The target is a DUF1659 domain-containing protein from Eubacteriales.

Target sequence: MVLESREFPSALQLVYDMGTDGDGKKITRRRSYSNVKPDAVDQDLYDVAITLIGLQTNVANQILVNEKTELVNV

Starting nanobody, numbered sequentially along the chain: QVQLQESGGGLVQAGGSLRLSCAASGSTSGINVMGWYRQAPGKEREFVAGIESDGDTNYADSVKGRFTISRDNDTVYLQMNSLKPEDTAVYYCAAVVLLFTGSPPFAFYWGQGTQVTVSS

Structure prediction before any mutation:
Amino acid sequence: MVLESREFPSALQLVYDMGTDGDGKKITRRRSYSNVKPDAVDQDLYDVAITLIGLQTNVANQILVNEKTELVNV
Amino acid sequence: QVQLQESGGGLVQAGGSLRLSCAASGSTSGINVMGWYRQAPGKEREFVAGIESDGDTNYADSVKGRFTISRDNDTVYLQMNSLKPEDTAVYYCAAVVLLFTGSPPFAFYWGQGTQVTVSS
Repeated sequence: MVLESREFPSALQLVYDMGTDGDGKKITRRRSYSNVKPDAVDQDLYDVAITLIGLQTNVANQILVNEKTELVNV
Repeated sequence: QVQLQESGGGLVQAGGSLRLSCAASGSTSGINVMGWYRQAPGKEREFVAGIESDGDTNYADSVKGRFTISRDNDTVYLQMNSLKPEDTAVYYCAAVVLLFTGSPPFAFYWGQGTQVTVSS
């Protein structure tokens, strides 16, 4: 039996700065773009993120890639 | 490929309304973002409004509360109310397909533009 790693589709997430509330607490908004192929390279994901940021007026604090891997004994 | 065709521009008096339409054709199932930009004479092209495939909307501060972007399948609309002379510009429809691979890993498409003129 061989342990296999099975990659799930990734998600690109952008975390936007939405300012502060009346108590000075930072307000953020997350936008998630799913179905990113497992073989996408980070530079391409970054270039997509920069393009998306340029299509709106809020400032992005973070550009994140969420990855999941299933471990299966076959 | 995606083709974009704008319509609905014209001459209107200040305080009036116009509704712009942008029909997308071709390989439209991959479009992630559609939006409107405008360019007045002697000025740089500026973002007006955008709508993502899940219905999330964004607006430039100068148009918030007056303009509304909406989408019906492959057609995007810009309802422009309370128009001011400073809204006079050529309005361009744009569409973006996210590829996540390639150089560049996205495709950007523009329409030909439609003139909006707001008289005082």

Every structure here is computed, and every verdict on binding is a prediction from those structures rather than a measurement.

Could Phe100→Tyr/Pro105→Lys weaken the starting nanobody's interaction with the target?

Result: Yes, it is predicted to. In CDR3, Phe100 nestles among target Leu12, Val36, Leu45 and Val48, while Pro105 rests on the target's helix at Asp44, Asp47 and Val48. The mutant cannot be placed reliably. A hydroxyl may suit that greasy pocket poorly, or the loop may miss proline's rigidity. The starting design remains the reference, the best so far.

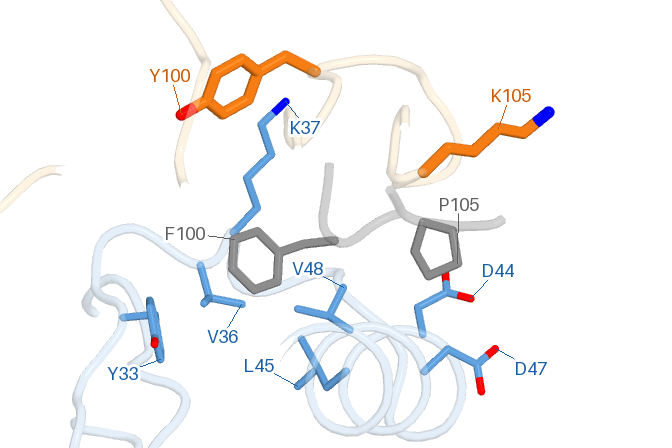
Phe100→Tyr/Pro105→Lys laid onto the earlier pose near target Val36, Asp44 and Val48, with old side chains gray, new ones orange and target residues blue. Here and below, any dashes link polar atoms that lie close in one sampled model; only those that persist from model to model count as bonds in the text.

If I introduce Glu52→Leu/Phe108→Trp, does binding go down?

Result: Yes, predicted binding drops. Glu52 in CDR2 forms a salt bridge with target Arg31 and a hydrogen bond with target Tyr33, and leucine can make neither. Phe108 in CDR3 lies against target Leu55, where tryptophan may be too bulky. With no dependable model of the mutant, both explanations are tentative.

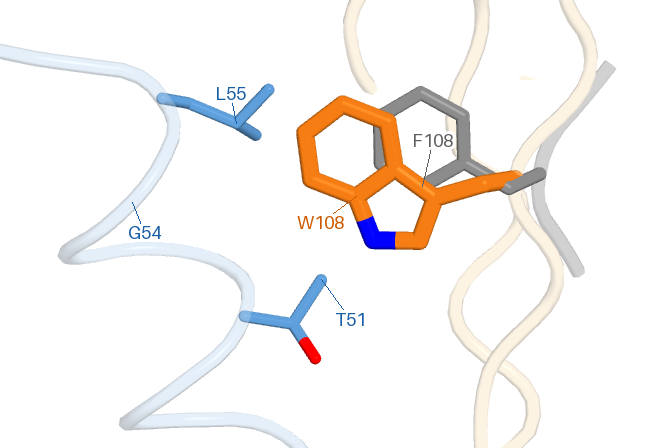
Phe108→Trp beside target Thr51, Gly54 and Leu55.

Is the Phe100→Leu/Pro105→Glu mutant worse at binding than the reference?

Result: Yes, it is computed to be worse, and its placement is uncertain. Leucine offers less surface than phenylalanine to the pocket around target Leu12 and Val36. Glutamate at binder position 105 would bring a negative charge toward target Asp44 and Asp47. Either could account for the loss.

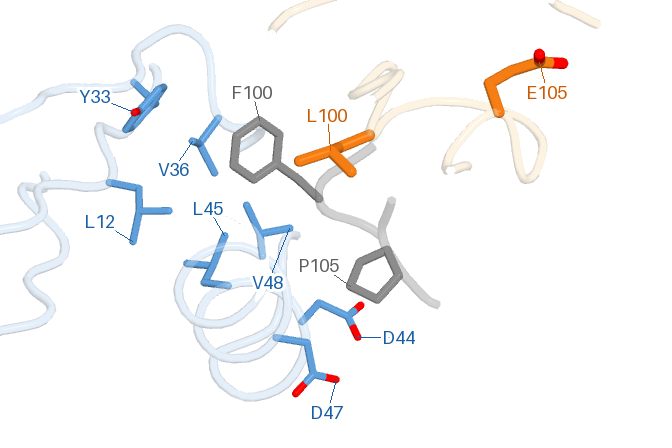
Phe100→Leu/Pro105→Glu laid onto the earlier pose near target Leu12, Val36, Asp44 and Asp47.

Would Phe100→Trp/Ala107→Ser bind more weakly than the reference, or more strongly?

Result: More strongly, the prediction says. Trp100 keeps phenylalanine's contacts with target Leu12, Val36, Leu45 and Val48 and also reaches target Tyr33 and Lys37. CDR3 position 107 makes no lasting contact as either alanine or serine. The larger ring filling the pocket more fully is the likelier explanation, though neither mutation is tested alone. Both enter the reference.

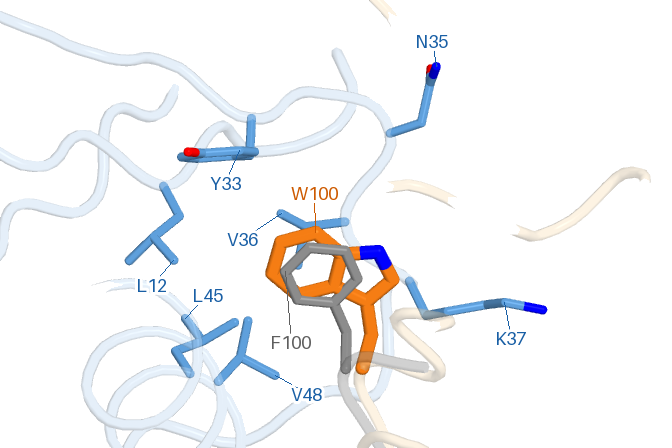
Phe100→Trp among target Leu12, Tyr33, Val36, Lys37, Leu45 and Val48.

Could Thr57→Tyr/Phe106→His weaken the interaction?

Result: Yes, it likely does, and the model finds no trustworthy binding position. The binder's Thr57, in CDR2, only grazes target Arg29, while Phe106 in CDR3 leans on the target's helix at Asp47 and Thr51. The smaller, more polar histidine may cover that surface less well, or tyrosine may crowd the edge of the interface.

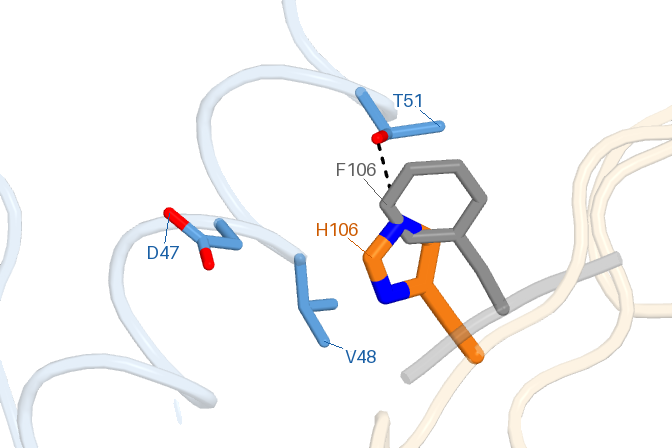
Phe106→His beside target Asp47, Val48 and Thr51.

If I introduce Trp100→Arg/Phe108→Leu, does binding go down?

Result: Yes, predicted binding drops sharply, and no reliable complex emerges. Arginine would put a positive charge into Trp100's largely hydrophobic pocket, close to target Lys37. Leucine trims the side chain that meets target Thr51 and Leu55. The buried charge looks like the more serious problem, but the pair cannot establish that.

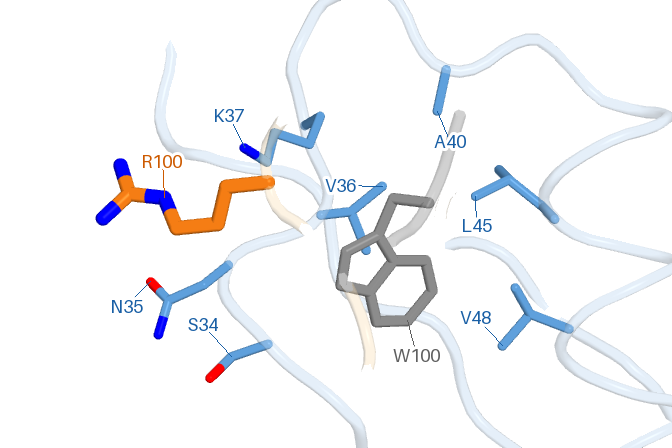
Trp100→Arg laid onto the earlier pose near target Val36, Lys37, Leu45 and Val48.

Is the Asn32→Val/Asp56→Glu mutant worse at binding than the reference?

Result: No, it is predicted to be better. In CDR1, Asn32 has no steady contact, and valine just brushes target Leu52. In CDR2, Asp56 forms salt bridges with target Arg29 and Arg31; the longer glutamate keeps the former and still lies against Arg31. Elsewhere, binder Leu98 gains contact with target Tyr33, and Trp100 hydrogen-bonds to the backbone of target Asn35. The benefit may therefore come indirectly, from a better-seated CDR3. Both mutations are carried forward.

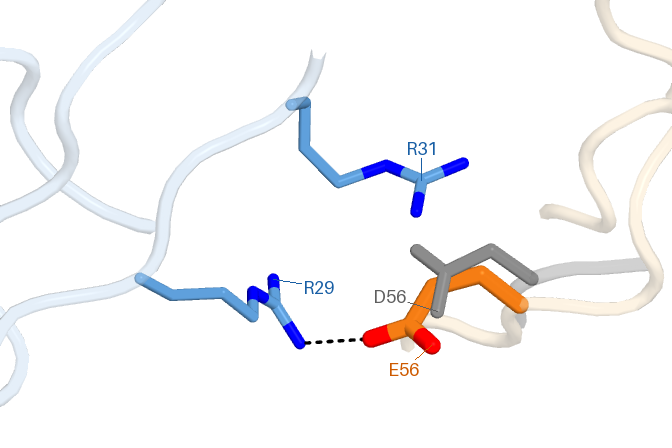
Asp56→Glu facing target Arg29 and Arg31.

Would Trp100→Arg/Thr101→Gly bind more weakly than the reference, or more strongly?

Result: Much more weakly, according to the model, which cannot settle on a placement. Arginine again replaces the ring that fills the pocket. Glycine removes the CDR3 side chain resting on target Asp39 and Ala40 and may loosen the loop. A large loss with a different partner mutation strengthens the suspicion against Arg100.

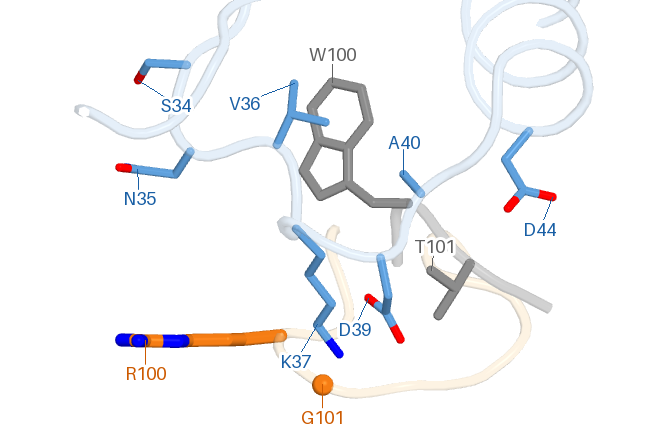
Trp100→Arg/Thr101→Gly laid onto the earlier pose near target Val36, Lys37, Asp39 and Ala40.

Could Glu56→Arg/Leu98→Asn weaken the interaction?

Result: Yes, it is expected to weaken it greatly. Arg56 replaces a salt bridge with a positive charge close to target Arg29 and Arg31. In CDR3, Asn98 hydrogen-bonds to the backbone of target Asn35 but gives up leucine's contacts with target Tyr33, Val48 and Leu52. The binder shifts, and Trp100 loses target Leu12 and Tyr33. Repulsion and lost hydrophobic contact plausibly both contribute.

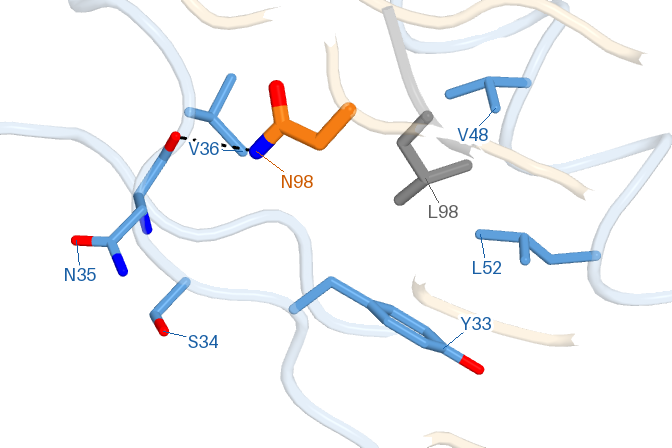
Leu98→Asn near target Tyr33, Asn35, Val48 and Leu52.

If I introduce Glu56→Asn/Leu99→Thr, does binding go down?

Result: Yes, computed binding falls. Neutral Asn56 touches target Arg29 without a salt bridge. CDR2 rearranges: Glu52 and Asp54 pair with Arg29, and Ser53 hydrogen-bonds to Arg31, but Glu52 no longer rests against target Tyr33. CDR3 position 99 only skims target Lys37 as either leucine or threonine. With these offsetting changes, the contacts do not clearly explain the drop.

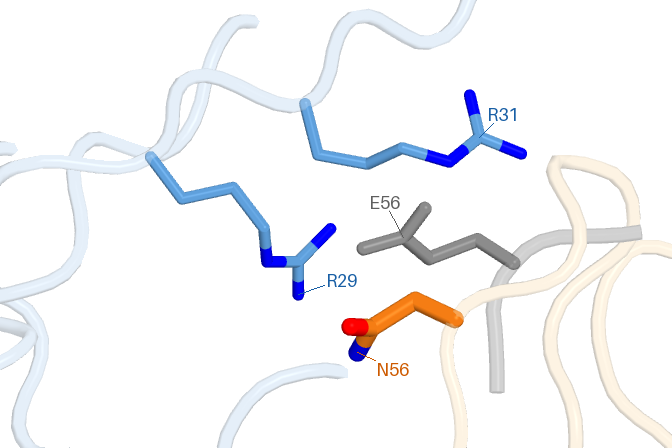
Glu56→Asn facing target Arg29 and Arg31.

Is the Val33→Tyr/Phe108→Leu mutant worse at binding than the reference?

Result: No, it is predicted to be far better. In CDR1, the binder's Tyr33 keeps valine's contact with target Leu55 and adds a hydrogen bond to its backbone, as does framework Tyr37. Leu108 still meets Leu55, although binder Phe47 and Val96 let go of it, and binder Val32 now rests on target Tyr33. Hydrogen bonds at the end of the target's helix may secure this side, with the smaller leucine perhaps making room. The pair joins the reference, and Leu108 now looks an unlikely cause of the earlier loss alongside Arg100.

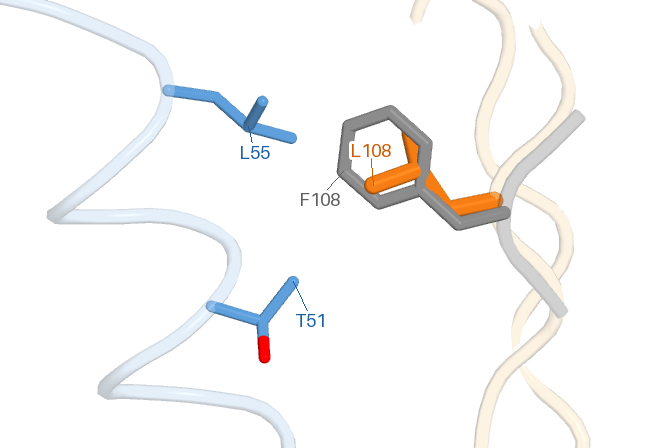
Phe108→Leu beside target Thr51 and Leu55.

Would Tyr33→Leu/Glu52→Tyr bind more weakly than the reference, or more strongly?

Result: More weakly, most likely, in the model. The binder's Leu33 cannot make tyrosine's hydrogen bond and only brushes target Leu52 and Leu55. Its Tyr52 lies against target Arg31, but without glutamate's salt bridge or the hydrogen bond to target Tyr33. Binder Leu108 also loses Leu55. Nonpolar contact seems a poor substitute for these polar links.

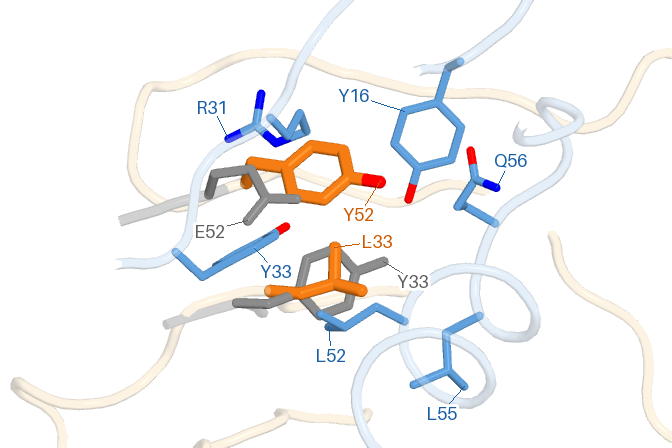
Tyr33→Leu/Glu52→Tyr near target Arg31, Tyr33, Leu52 and Leu55.

Could Glu52→Lys/Phe106→Leu weaken the interaction?

Result: Yes, a severe weakening is predicted, with no credible binding position. Lysine would turn Glu52's attraction to target Arg31 into repulsion. Leucine removes the aromatic face lying on target Val48 and Thr51. Every replacement of Glu52 so far accompanies a loss, which suggests the acid matters, though each comes with another mutation.

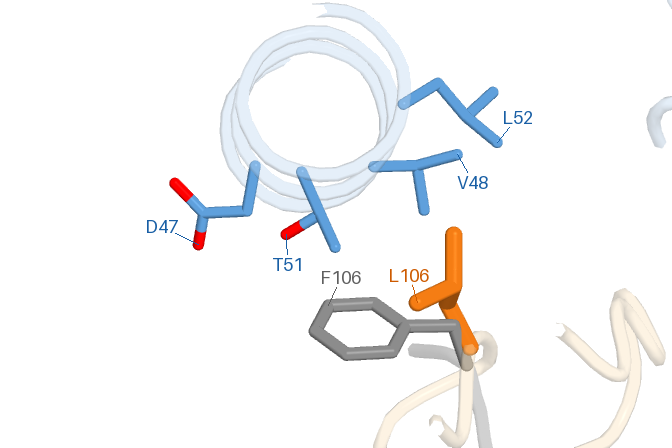
Phe106→Leu beside target Asp47, Val48, Thr51 and Leu52.

If I introduce Thr57→Asp/Thr101→Trp, does binding go down?

Result: Yes, predicted binding drops steeply. The binder's Asp57 gains a backbone hydrogen bond with target Arg29. However, Trp101 leaves threonine's place on target Asp39 and Ala40 and lies against Lys37, while Trp100 loses Lys37 and trades its hydrogen bond to the Asn35 backbone for one to Ser34. A second bulky ring may be disturbing its neighbor's fit.

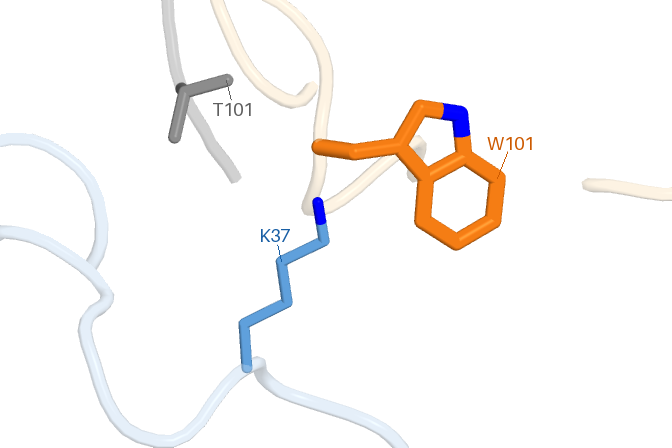
Thr101→Trp beside target Lys37, with the old binder laid onto the new pose.

Is the Glu56→Gly/Phe106→Tyr mutant worse at binding than the reference?

Result: No, their predicted binding is comparable. Glycine gives up Glu56's salt bridges with target Arg29 and Arg31, and Glu52 loses its own with Arg31. Tyr106 keeps the ring against target Val48 and Thr51 and adds a hydrogen bond to Thr51. The effects may cancel, or both may be small; either way, an acid at binder position 56 is not indispensable. The reference stays unchanged.

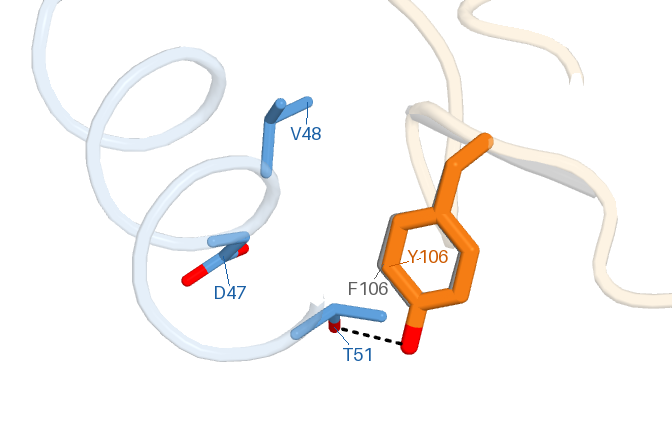
Phe106→Tyr beside target Asp47, Val48 and Thr51.

Would Asn58→Tyr/Trp100→Leu bind more weakly than the reference, or more strongly?

Result: Far more weakly, by prediction, and the mutant's position is unresolved. The binder's Asn58, in CDR2, hydrogen-bonds to target Gln56 and Asn58, an arrangement that bulky tyrosine is unlikely to preserve. Leu100 would fill less of the pocket than tryptophan and lacks the ring NH that can bond to the target's backbone.

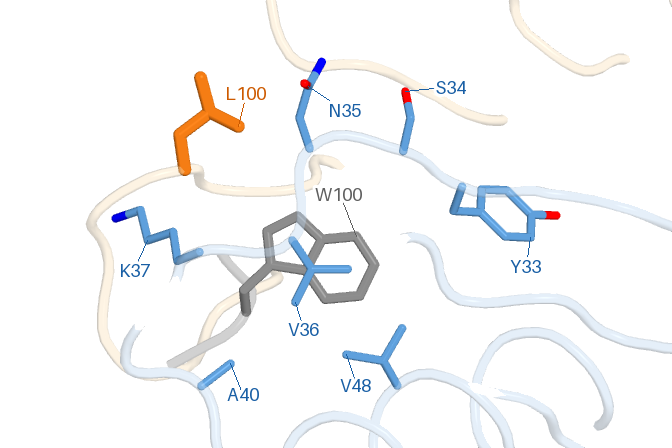
Trp100→Leu laid onto the earlier pose near target Tyr33, Asn35, Val36 and Val48.

Could Val32→Glu/Trp100→Gly weaken the interaction?

Result: Yes, the model expects a large loss. Glu32 still rests on target Tyr33, as valine does, but Gly100 leaves the pocket unfilled, retaining only a faint touch on target Lys37. The binder shifts, Leu98 loses target Val48, and Thr101 loses target Ala40. This suggests that Trp100 helps position the whole loop, although the new charge at 32 may also play a part.

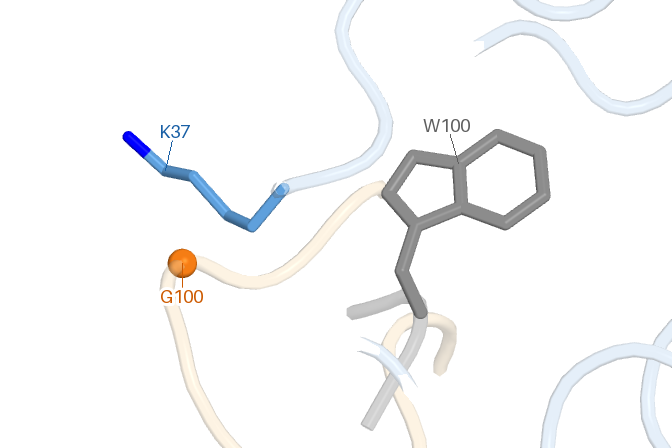
Trp100→Gly beside target Lys37, with the old binder laid onto the new pose.

If I introduce Tyr33→Val/Trp100→Phe, does binding go down?

Result: Yes, predicted binding falls a long way when these starting residues return. Val33 loses tyrosine's hold on target Leu55 and only grazes target Leu52. Phe100 keeps the hydrophobic core of the pocket but loses target Tyr33, Asn35 and Lys37, and binder Thr101 leaves target Asp39 and Ala40. The binder's Tyr33 and Trp100 appear important as a pair, though their separate shares remain unknown.

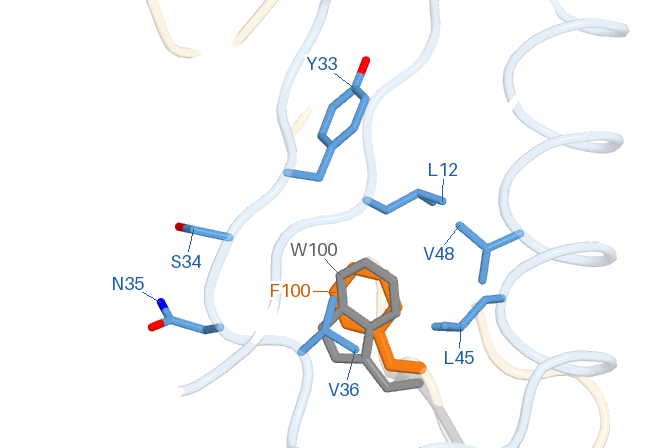
Trp100→Phe among target Leu12, Tyr33, Asn35, Val36, Leu45 and Val48.

The best design overall carries Asn32→Val/Val33→Tyr/Asp56→Glu/Phe100→Trp/Ala107→Ser/Phe108→Leu. It is predicted to bind far better than the starting nanobody, and its interface is modelled with confidence.

Final sequence: QVQLQESGGGLVQAGGSLRLSCAASGSTSGIVYMGWYRQAPGKEREFVAGIESDGETNYADSVKGRFTISRDNDTVYLQMNSLKPEDTAVYYCAAVVLLWTGSPPFSLYWGQGTQVTVSS

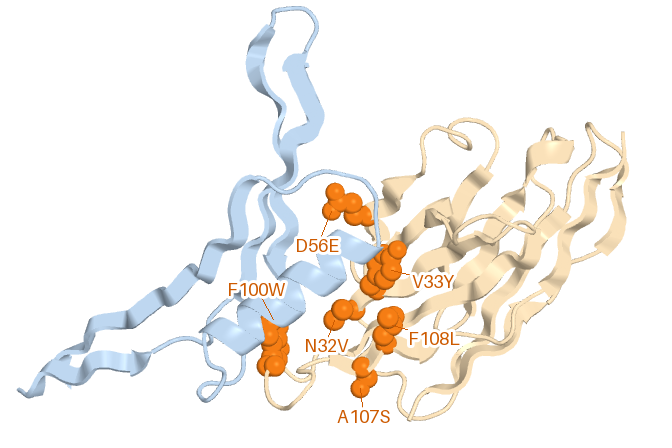
The whole final complex, with the target pale blue, the binder pale orange and side chains that differ from the start as orange spheres.

The predictions favor a binder with tryptophan at position 100, filling the pocket of target Leu12, Val36, Leu45 and Val48 and hydrogen-bonding to the Asn35 backbone. Around it, they favor hydrophobic Leu98, compact Thr101, Pro105, and phenylalanine or tyrosine at 106. At target Leu55, they favor binder tyrosines at 33 and 37 bonding to the backbone, with Leu108 alongside. Facing target Arg29 and Arg31, they favor an acidic CDR2, with Glu52 and Asp54 retained and more latitude at 56. The binder's Asn58 adds hydrogen bonds to the loop after the target's helix.

With the caution that every mutation is tested in a pair, the predictions argue against positive charges at binder positions 52 and 56, a smaller or charged residue at 100, a polar residue at 98, and extra bulk at 101 or 108.